Scientist: The target is a metallophosphoesterase from Rossellomorea marisflavi: MEKIKKNSIPDKSRVIVIGDIHGKLDLLKELVQKVHVQRDDRLLFIGDLCEKGPDSSGVVDYIMELSVKSPNVHVLEGNCDTLVDDLMELNPDLIGYLNCREKSLFHEWMIKEDMTFSKGTGIEEMKNVLVNSFSKQIEWLSGLPTAIESERYLFVHAGIDPGEEWHETSRMEALT

The starting binder is a nanobody, numbered sequentially along its chain: EVQLVESGGGLVQAGGSLRLSCVASGITDDGSTMAWYRQPPGNERDWVATIFLEHIFYADSVKGRFTVSRDNAKNTLYLQMNSLEPEDTATYYCWDRLNDIWGQGTLVTVSS

Co-folded model of the target and the binder:
């Protein structure tokens, strides 16, 4: 827990919390439009950007673009960060994990590089391909904070089992 | 305490160039996200460009004309503006994400 971002959300701001995205880009875009974010609002993505849904790579790109364009967009680490850390550390269990899945962020990225996973795919080969083409996204994900503090509140990613989690599109307001 | 000071604004004819500087004093960790914004007269502040580590993002309206660079040794963020047009007239601000602070701004006026 070394990445705590402090004092980035004013206690008086309305904080709109978005979670449980899991690669559902179309629903995410629709939600962001419907929320009608005001100038002084803070938009907080609490992790779980990836997995399960059809477009994890699209969700990552979309949220990264929002965050680089607006000082009021905040993003907490989630499941994507764990995969990125495993890749960068050359964790050999990552290949076995990916072979048990039909889709993931890395599956989508490898397909974009005209490659597929197989039992023979080496983690170092995969790292070289992905870092060459997606360094921006990888570095952005690995830099995400684990928590964000305000004067009164600590915003953290809730521990959620990705296989059985409810969809959460609600807001959490830090009213004071 | 970190402070940001922009400079390099002024009056320039359309088609001309300017280079803006943003000097950070009391600076924090390098490689953090910094950005340029601009506020045209009578309008809201608009995003221009962001630098994150070595990655640079540009608004569509400035791509190919503006270039961001950073000199970490001098704690200075630059905006090179070429092929300036009257619609580029604005007060230009730099912003530091880590500290959530803005500079005071520097006025750029582009005349025909």
């Amino acid at each position: 827990m070394e990445k705590i971002k402090k004092n980035s959300i004013p206690d008086k701001s309305r904080v709109i919390v978005i979670g449980d995205i899991h690669g559902k880009l179309d629903l995410l875009k629709e939600l962001v439009q419907k929320v009608h974010v005001q100038r002084d609002d803070r938009l907080l993505f609490i992790g779980d950007l990836c997995e399960k849904g059809p477009d994890s790579s699209g969700v990552v790109d979309y949220i990264m673009e929002l965050s680089v364009k607006s000082p009021n967009v905040h993003v907490l680490e989630g499941n994507c960060d764990t995969l990125v850390d495993d890749l960068m550390e050359l964790n050999p269990d990552l290949i076995g994990y990916l072979n048990c899945r039909e889709k993931s962020l890395f599956h989508e990225w490898m397909i974009k590089e005209d490659m597929t996973f197989s039992k023979g795919t080496g983690i170092e080969e995969m790292k070289n391909v992905l870092v060459n083409s997606f360094s921006k996204q990888i570095e952005w994900l690995s830099g995400l904070p684990t928590a964000i503090e305000s004067e009164r509140y600590l915003f953290v990613h809730a521990g959620i089992d990705p296989g059985e989690e409810w969809h959460e599109t609600s807001r959490m307001e830090a009213l004071t | 305490e970190v402070q940001l000071v922009e400079s390099g604004g002024g009056l320039v004819q359309a088609g001309g160039s300017l280079r803006l500087s943003c000097v950070a004093s009391g600076i924090t960790d390098d490689g953090s996200t910094m950005a340029w914004y601009r506020q045209p007269p009578g309008n809201e502040r608009d995003w221009v460009a962001t630098i994150f580590l070595e990655h640079i993002f540009y608004a569509d309206s400035v791509k190919g004309r503006f270039t961001v660079s950073r000199d970490n040794a001098k704690n200075t963020l630059y905006l090179q503006m070429n092929s300036l047009e009257p619609e580029d007239t604005a007060t230009y601000y730099c912003w530091d994400r880590l500290n959530d602070i803005w500079g005071q701004g520097t006025l750029v006026t582009v005349s025909s």

Colleague: All the structures and binding effects here are computed rather than measured.

Scientist: Would T50I/H55N, in CDR2, make the binder better?

Colleague: Probably not; it looks far worse, so the starting design remains our template. Binder T50 rests against target V68 and hydrogen-bonds to its backbone, while binder H55 contacts target S135 and K136 and hydrogen-bonds to E139. The mutant cannot be placed reliably on the target, and this pair alone doesn't tell us which substitution is responsible.

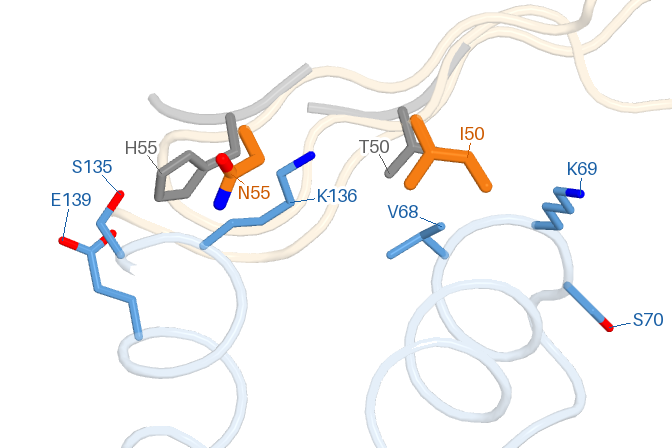
T50I/H55N overlaid on the template's pose near target V68, S135, K136 and E139, with old side chains gray, new ones orange and target residues blue. Each close-up shows one of several predicted models, with close polar atoms joined by dashes; a bond that most other predictions lack is treated as absent in the text.

Scientist: Is the W95M mutant, in CDR3, predicted to be the better binder?

Colleague: No, it is predicted to be far worse, and W95 stays. Binder W95 lies against target P71, as do framework residues Y37 and W102. With methionine, no dependable binding arrangement emerges. Aromatic faces stack well on proline rings, and a flexible chain probably cannot supply that surface.

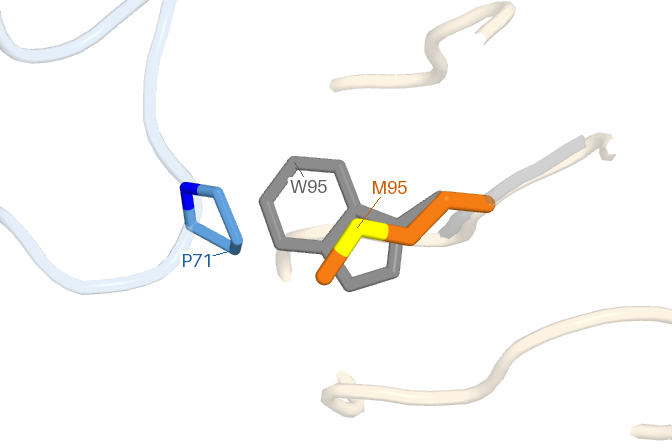
W95M overlaid on the template's pose beside target P71.

Scientist: Does F52L, in CDR2, improve recognition of the target?

Colleague: Yes, predicted recognition improves, and F52L enters the template. The binder's phenylalanine contacts E139 and W140 on a target helix; leucine keeps W140 only. A smaller hydrophobic side chain may fit there more comfortably, though the contacts alone don't explain the gain.

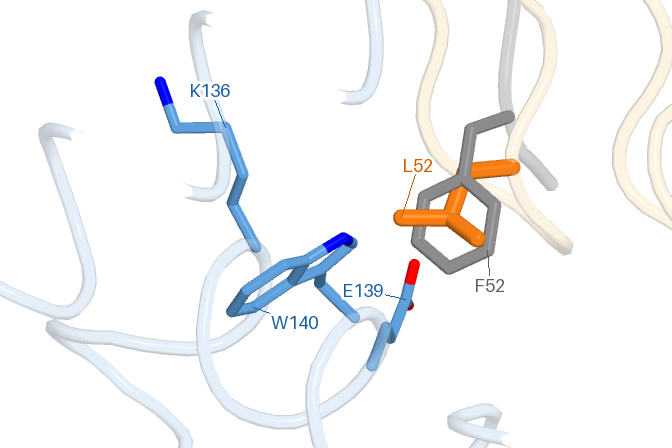
F52L beside target K136, E139 and W140.

Scientist: What happens to affinity when N99L is introduced into CDR3?

Colleague: Predicted affinity holds steady, so the template keeps N99. That asparagine only grazes target S8, and leucine finds no lasting partner, leaving its hydrophobic surface apparently unused. Binder D100 gains a hydrogen bond to target S8, without evident benefit.

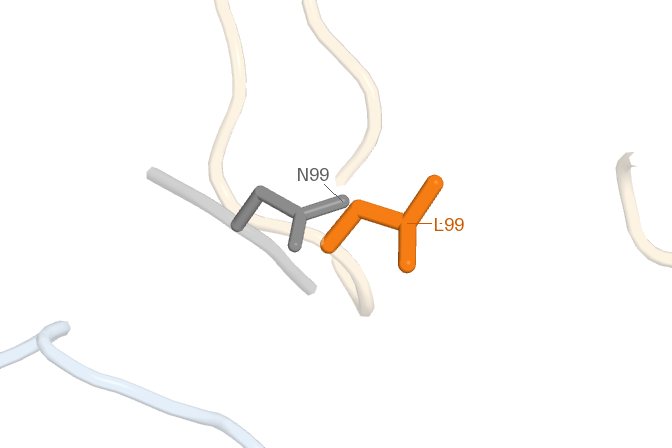
N99L, with no target residue near enough to be shown.

Scientist: If L98E were made next door, would you call the result a stronger or weaker binder?

Colleague: Neither; it is predicted to be comparable, and isn't kept. Binder L98 leans on target K6, and its backbone hydrogen-bonds to target N7. Glutamate gives these up and merely brushes target K5. An acid might seem suited to this lysine-rich strand, but no salt bridge appears.

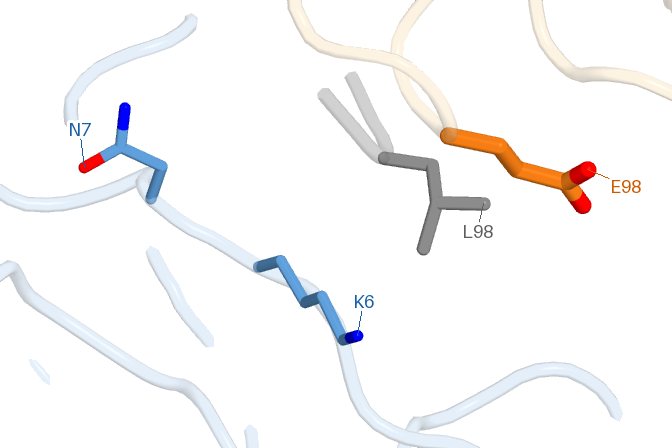
L98E near target K6 and N7.

Scientist: Gain, loss or no change from L98N?

Colleague: No predicted change, so L98 remains. The small, polar asparagine loses the backbone bond to target N7 and scarcely reaches K6, while binder F57 picks up target M64. Leucine's contacts here seem dispensable.

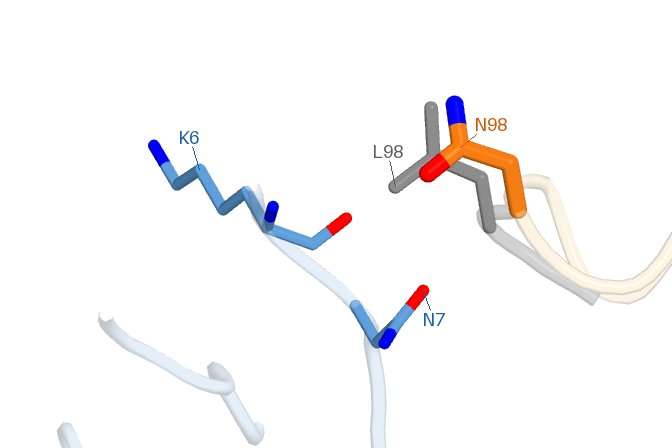
L98N near target K6 and N7.

Scientist: Would D100K, also in CDR3, make the binder better?

Colleague: Probably not; it looks far worse, and the template keeps D100. That aspartate forms a salt bridge with target R42, whereas the lysine mutant has no trustworthy placement. The likely reason is that reversing the charge turns attraction to the arginine into repulsion.

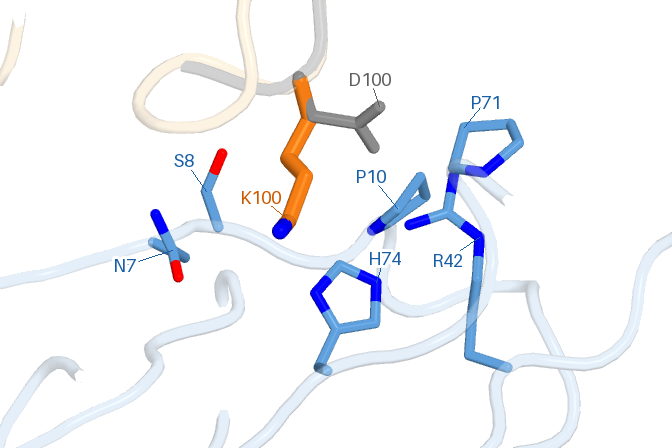
D100K overlaid on the template's pose near target S8, R42, P71 and H74.

Scientist: Is the L53G mutant, in CDR2, predicted to be the better binder?

Colleague: Yes, predicted better, so L53G joins F52L in the template. Binder L53 presses on target E139, which glycine hardly reaches. However, binder L52 now contacts E139 and binder L98 meets target K3, although binder R97 loses a hydrogen bond to the backbone of target S70. Removing the side chain may give the loop room or flexibility to settle against the helix.

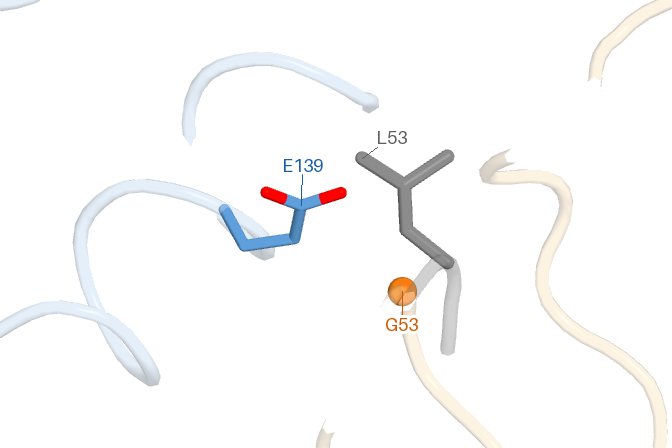
L53G beside target E139.

Scientist: Does W95F confer improved recognition?

Colleague: No; predicted recognition is about the same, and W95 stays. Phenylalanine preserves the contact with target P71. Binder Y37 gains a hydrogen bond to the backbone of target K69, and binder R97 switches its bond from the backbone of target S67 to that of S70 and meets P71. Binder L98 loses target K3. Set beside methionine, this suggests that position 95 needs an aromatic ring, though not necessarily tryptophan's.

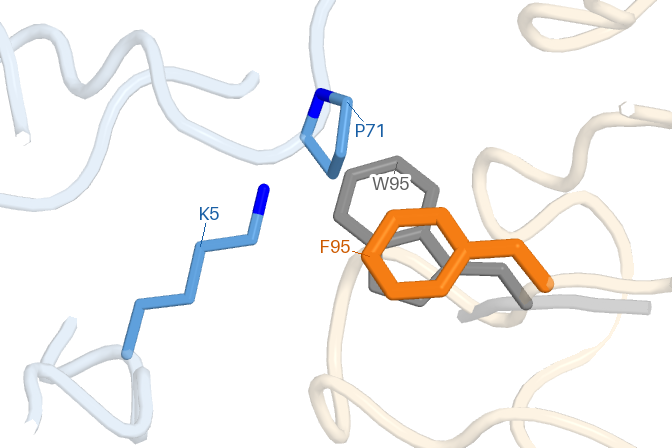
W95F near target K5 and P71.

Scientist: What happens to affinity with F57L/L98F, spanning CDR2 and CDR3?

Colleague: Predicted affinity falls, so neither is kept. Binder F57 spans target V68 and K136, but leucine reaches only V68. At binder position 98, phenylalanine contacts target K3 and I4 instead of K3 and K5. New hydrogen bonds, from binder H55 to target K136 and binder R97 to target K5 and S70, don't compensate. Since position 98 tolerates other residues, I suspect the lost ring at 57, but the substitutions aren't separated.

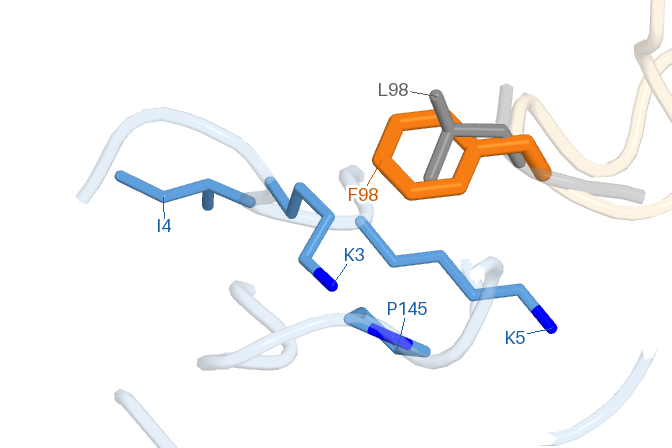
L98F near target K3, I4, K5 and P145.

Scientist: Would you call L52I/L98I a stronger or weaker binder?

Colleague: Neither; the prediction is comparable, and both leucines stay. Binder I52 contacts target E139 and W140 just as leucine does. Binder I98 keeps target K5, loses K3 and adds a backbone-to-backbone hydrogen bond with K6. Binder W47 and H55 also gain contacts with target V68 and E139, respectively. Changing the branching while keeping size and hydrophobicity seems tolerated.

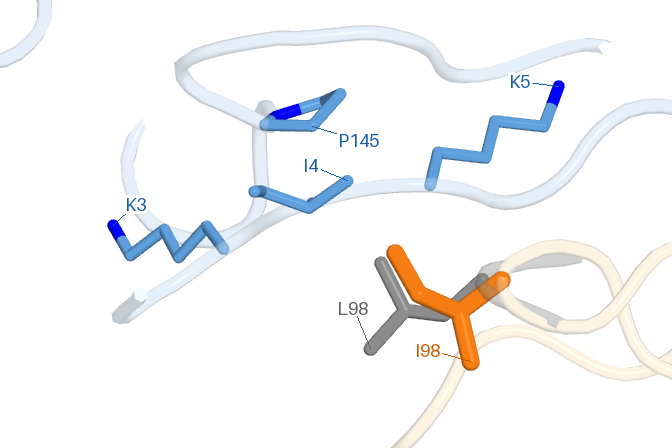
L98I near target K3, I4, K5 and P145.

Scientist: Gain, loss or no change from S32K, in CDR1?

Colleague: No change is predicted, and S32 remains. The serine has no stable target contact, and lysine only skims target G143, with no salt bridge. Binder R97 regains its bond to the backbone of target S70, while binder L98 loses target K3. Position 32 appears peripheral.

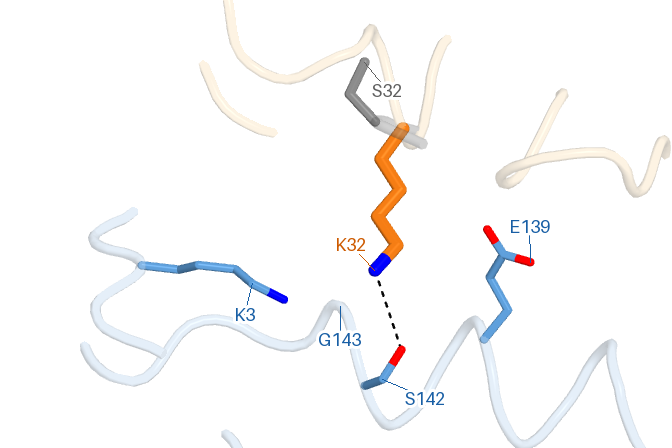
S32K near target K3, E139, S142 and G143.

Scientist: Would G31R/T33E, on either side of it, make the binder better?

Colleague: Probably, yes, and both enter the template. Binder G31 hardly touches target E139, whereas the long, positive arginine forms a salt bridge with it. Binder T33 has no lasting contact, and glutamate there lightly brushes target S67, V68 and W140. Binder R97 also regains its bond to the backbone of target S70. The salt bridge is a plausible explanation, but neither substitution can be credited alone.

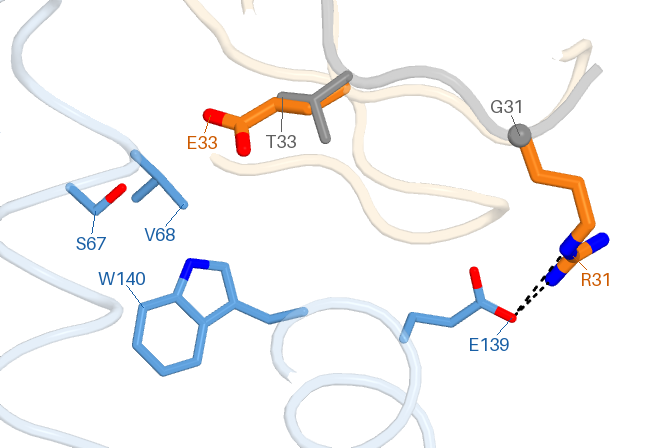
G31R/T33E near target S67, V68, E139 and W140.

Scientist: Is the T50D mutant, in CDR2, predicted to be the better binder?

Colleague: No, predicted far worse, so T50 stays. Threonine offers a hydroxyl for the backbone of target V68 and a methyl group for packing. Charged aspartate can neither donate that hydrogen bond nor be buried cheaply, which may be why the mutant finds no convincing position on the target.

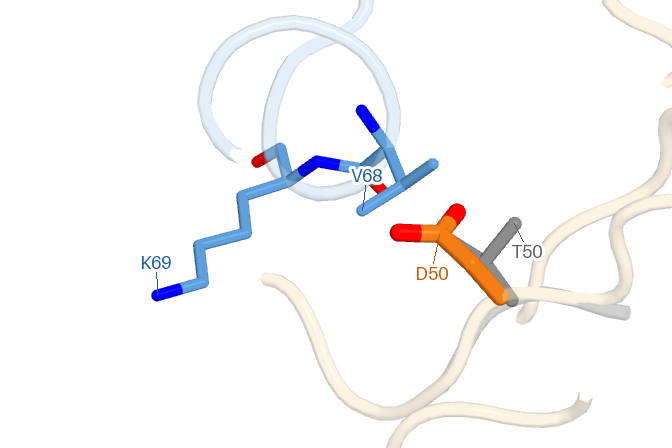
T50D overlaid on the template's pose near target V68 and K69.

Scientist: Does T50I by itself improve recognition?

Colleague: No, predicted recognition worsens greatly, and the template is unchanged. Isoleucine is branched like threonine, but bulkier and without the hydroxyl that bonds to target V68; again, the placement is unreliable. Together with aspartate, this points to a need for a small, neutral hydrogen-bond donor. T50I could also account for the T50I/H55N result, leaving the effect of H55N unknown.

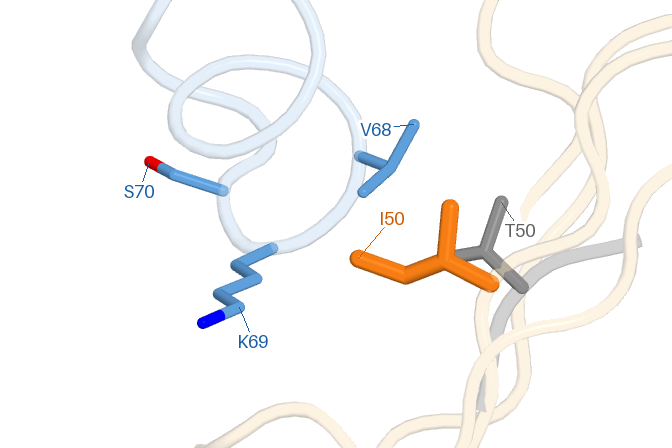
T50I overlaid on the template's pose near target V68, K69 and S70.

Scientist: Which design is best overall?

Colleague: G31R/T33E/F52L/L53G, which is predicted to be far better than the start and has a confidently modelled interface: EVQLVESGGGLVQAGGSLRLSCVASGITDDRSEMAWYRQPPGNERDWVATILGEHIFYADSVKGRFTVSRDNAKNTLYLQMNSLEPEDTATYYCWDRLNDIWGQGTLVTVSS

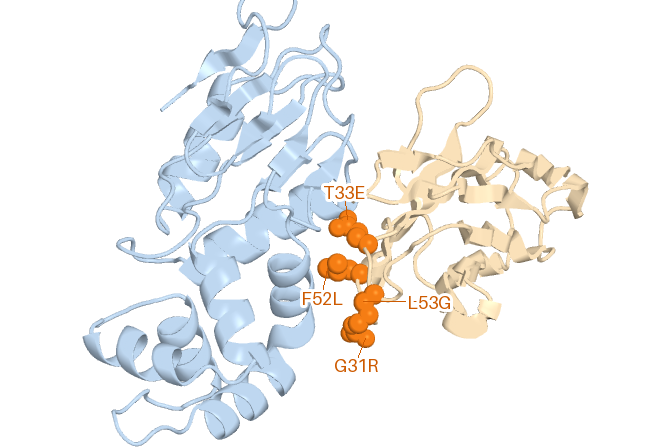
The final complex, with the target pale blue, the binder pale orange and the G31R/T33E/F52L/L53G substitutions as orange spheres.

Scientist: So what does this target want from a binder?

Colleague: Around target S67 to P71, the predictions favor threonine at binder position 50 and an aromatic ring at 95. Binder Y37, W47 and W102 add packing there, and binder R97 hydrogen-bonds to the target backbone.

Along the target helix from S135 to W140, they favor a medium-sized aliphatic residue at binder position 52, glycine at 53 and probably phenylalanine at 57, with H55 also in contact. They favor binder R31 and E33 as a pair, the arginine meeting target E139.

Binder framework acids E44 and D46 pair with target R39. Aspartate is favored over lysine at binder position 100, although in the final model it contacts target S8 rather than R42. The substitutions at binder positions 32 and 99, and most at 98, make little difference. The predictions argue against isoleucine or aspartate at 50, losing the ring at 95, a positive charge at 100, and the F57L/L98F combination.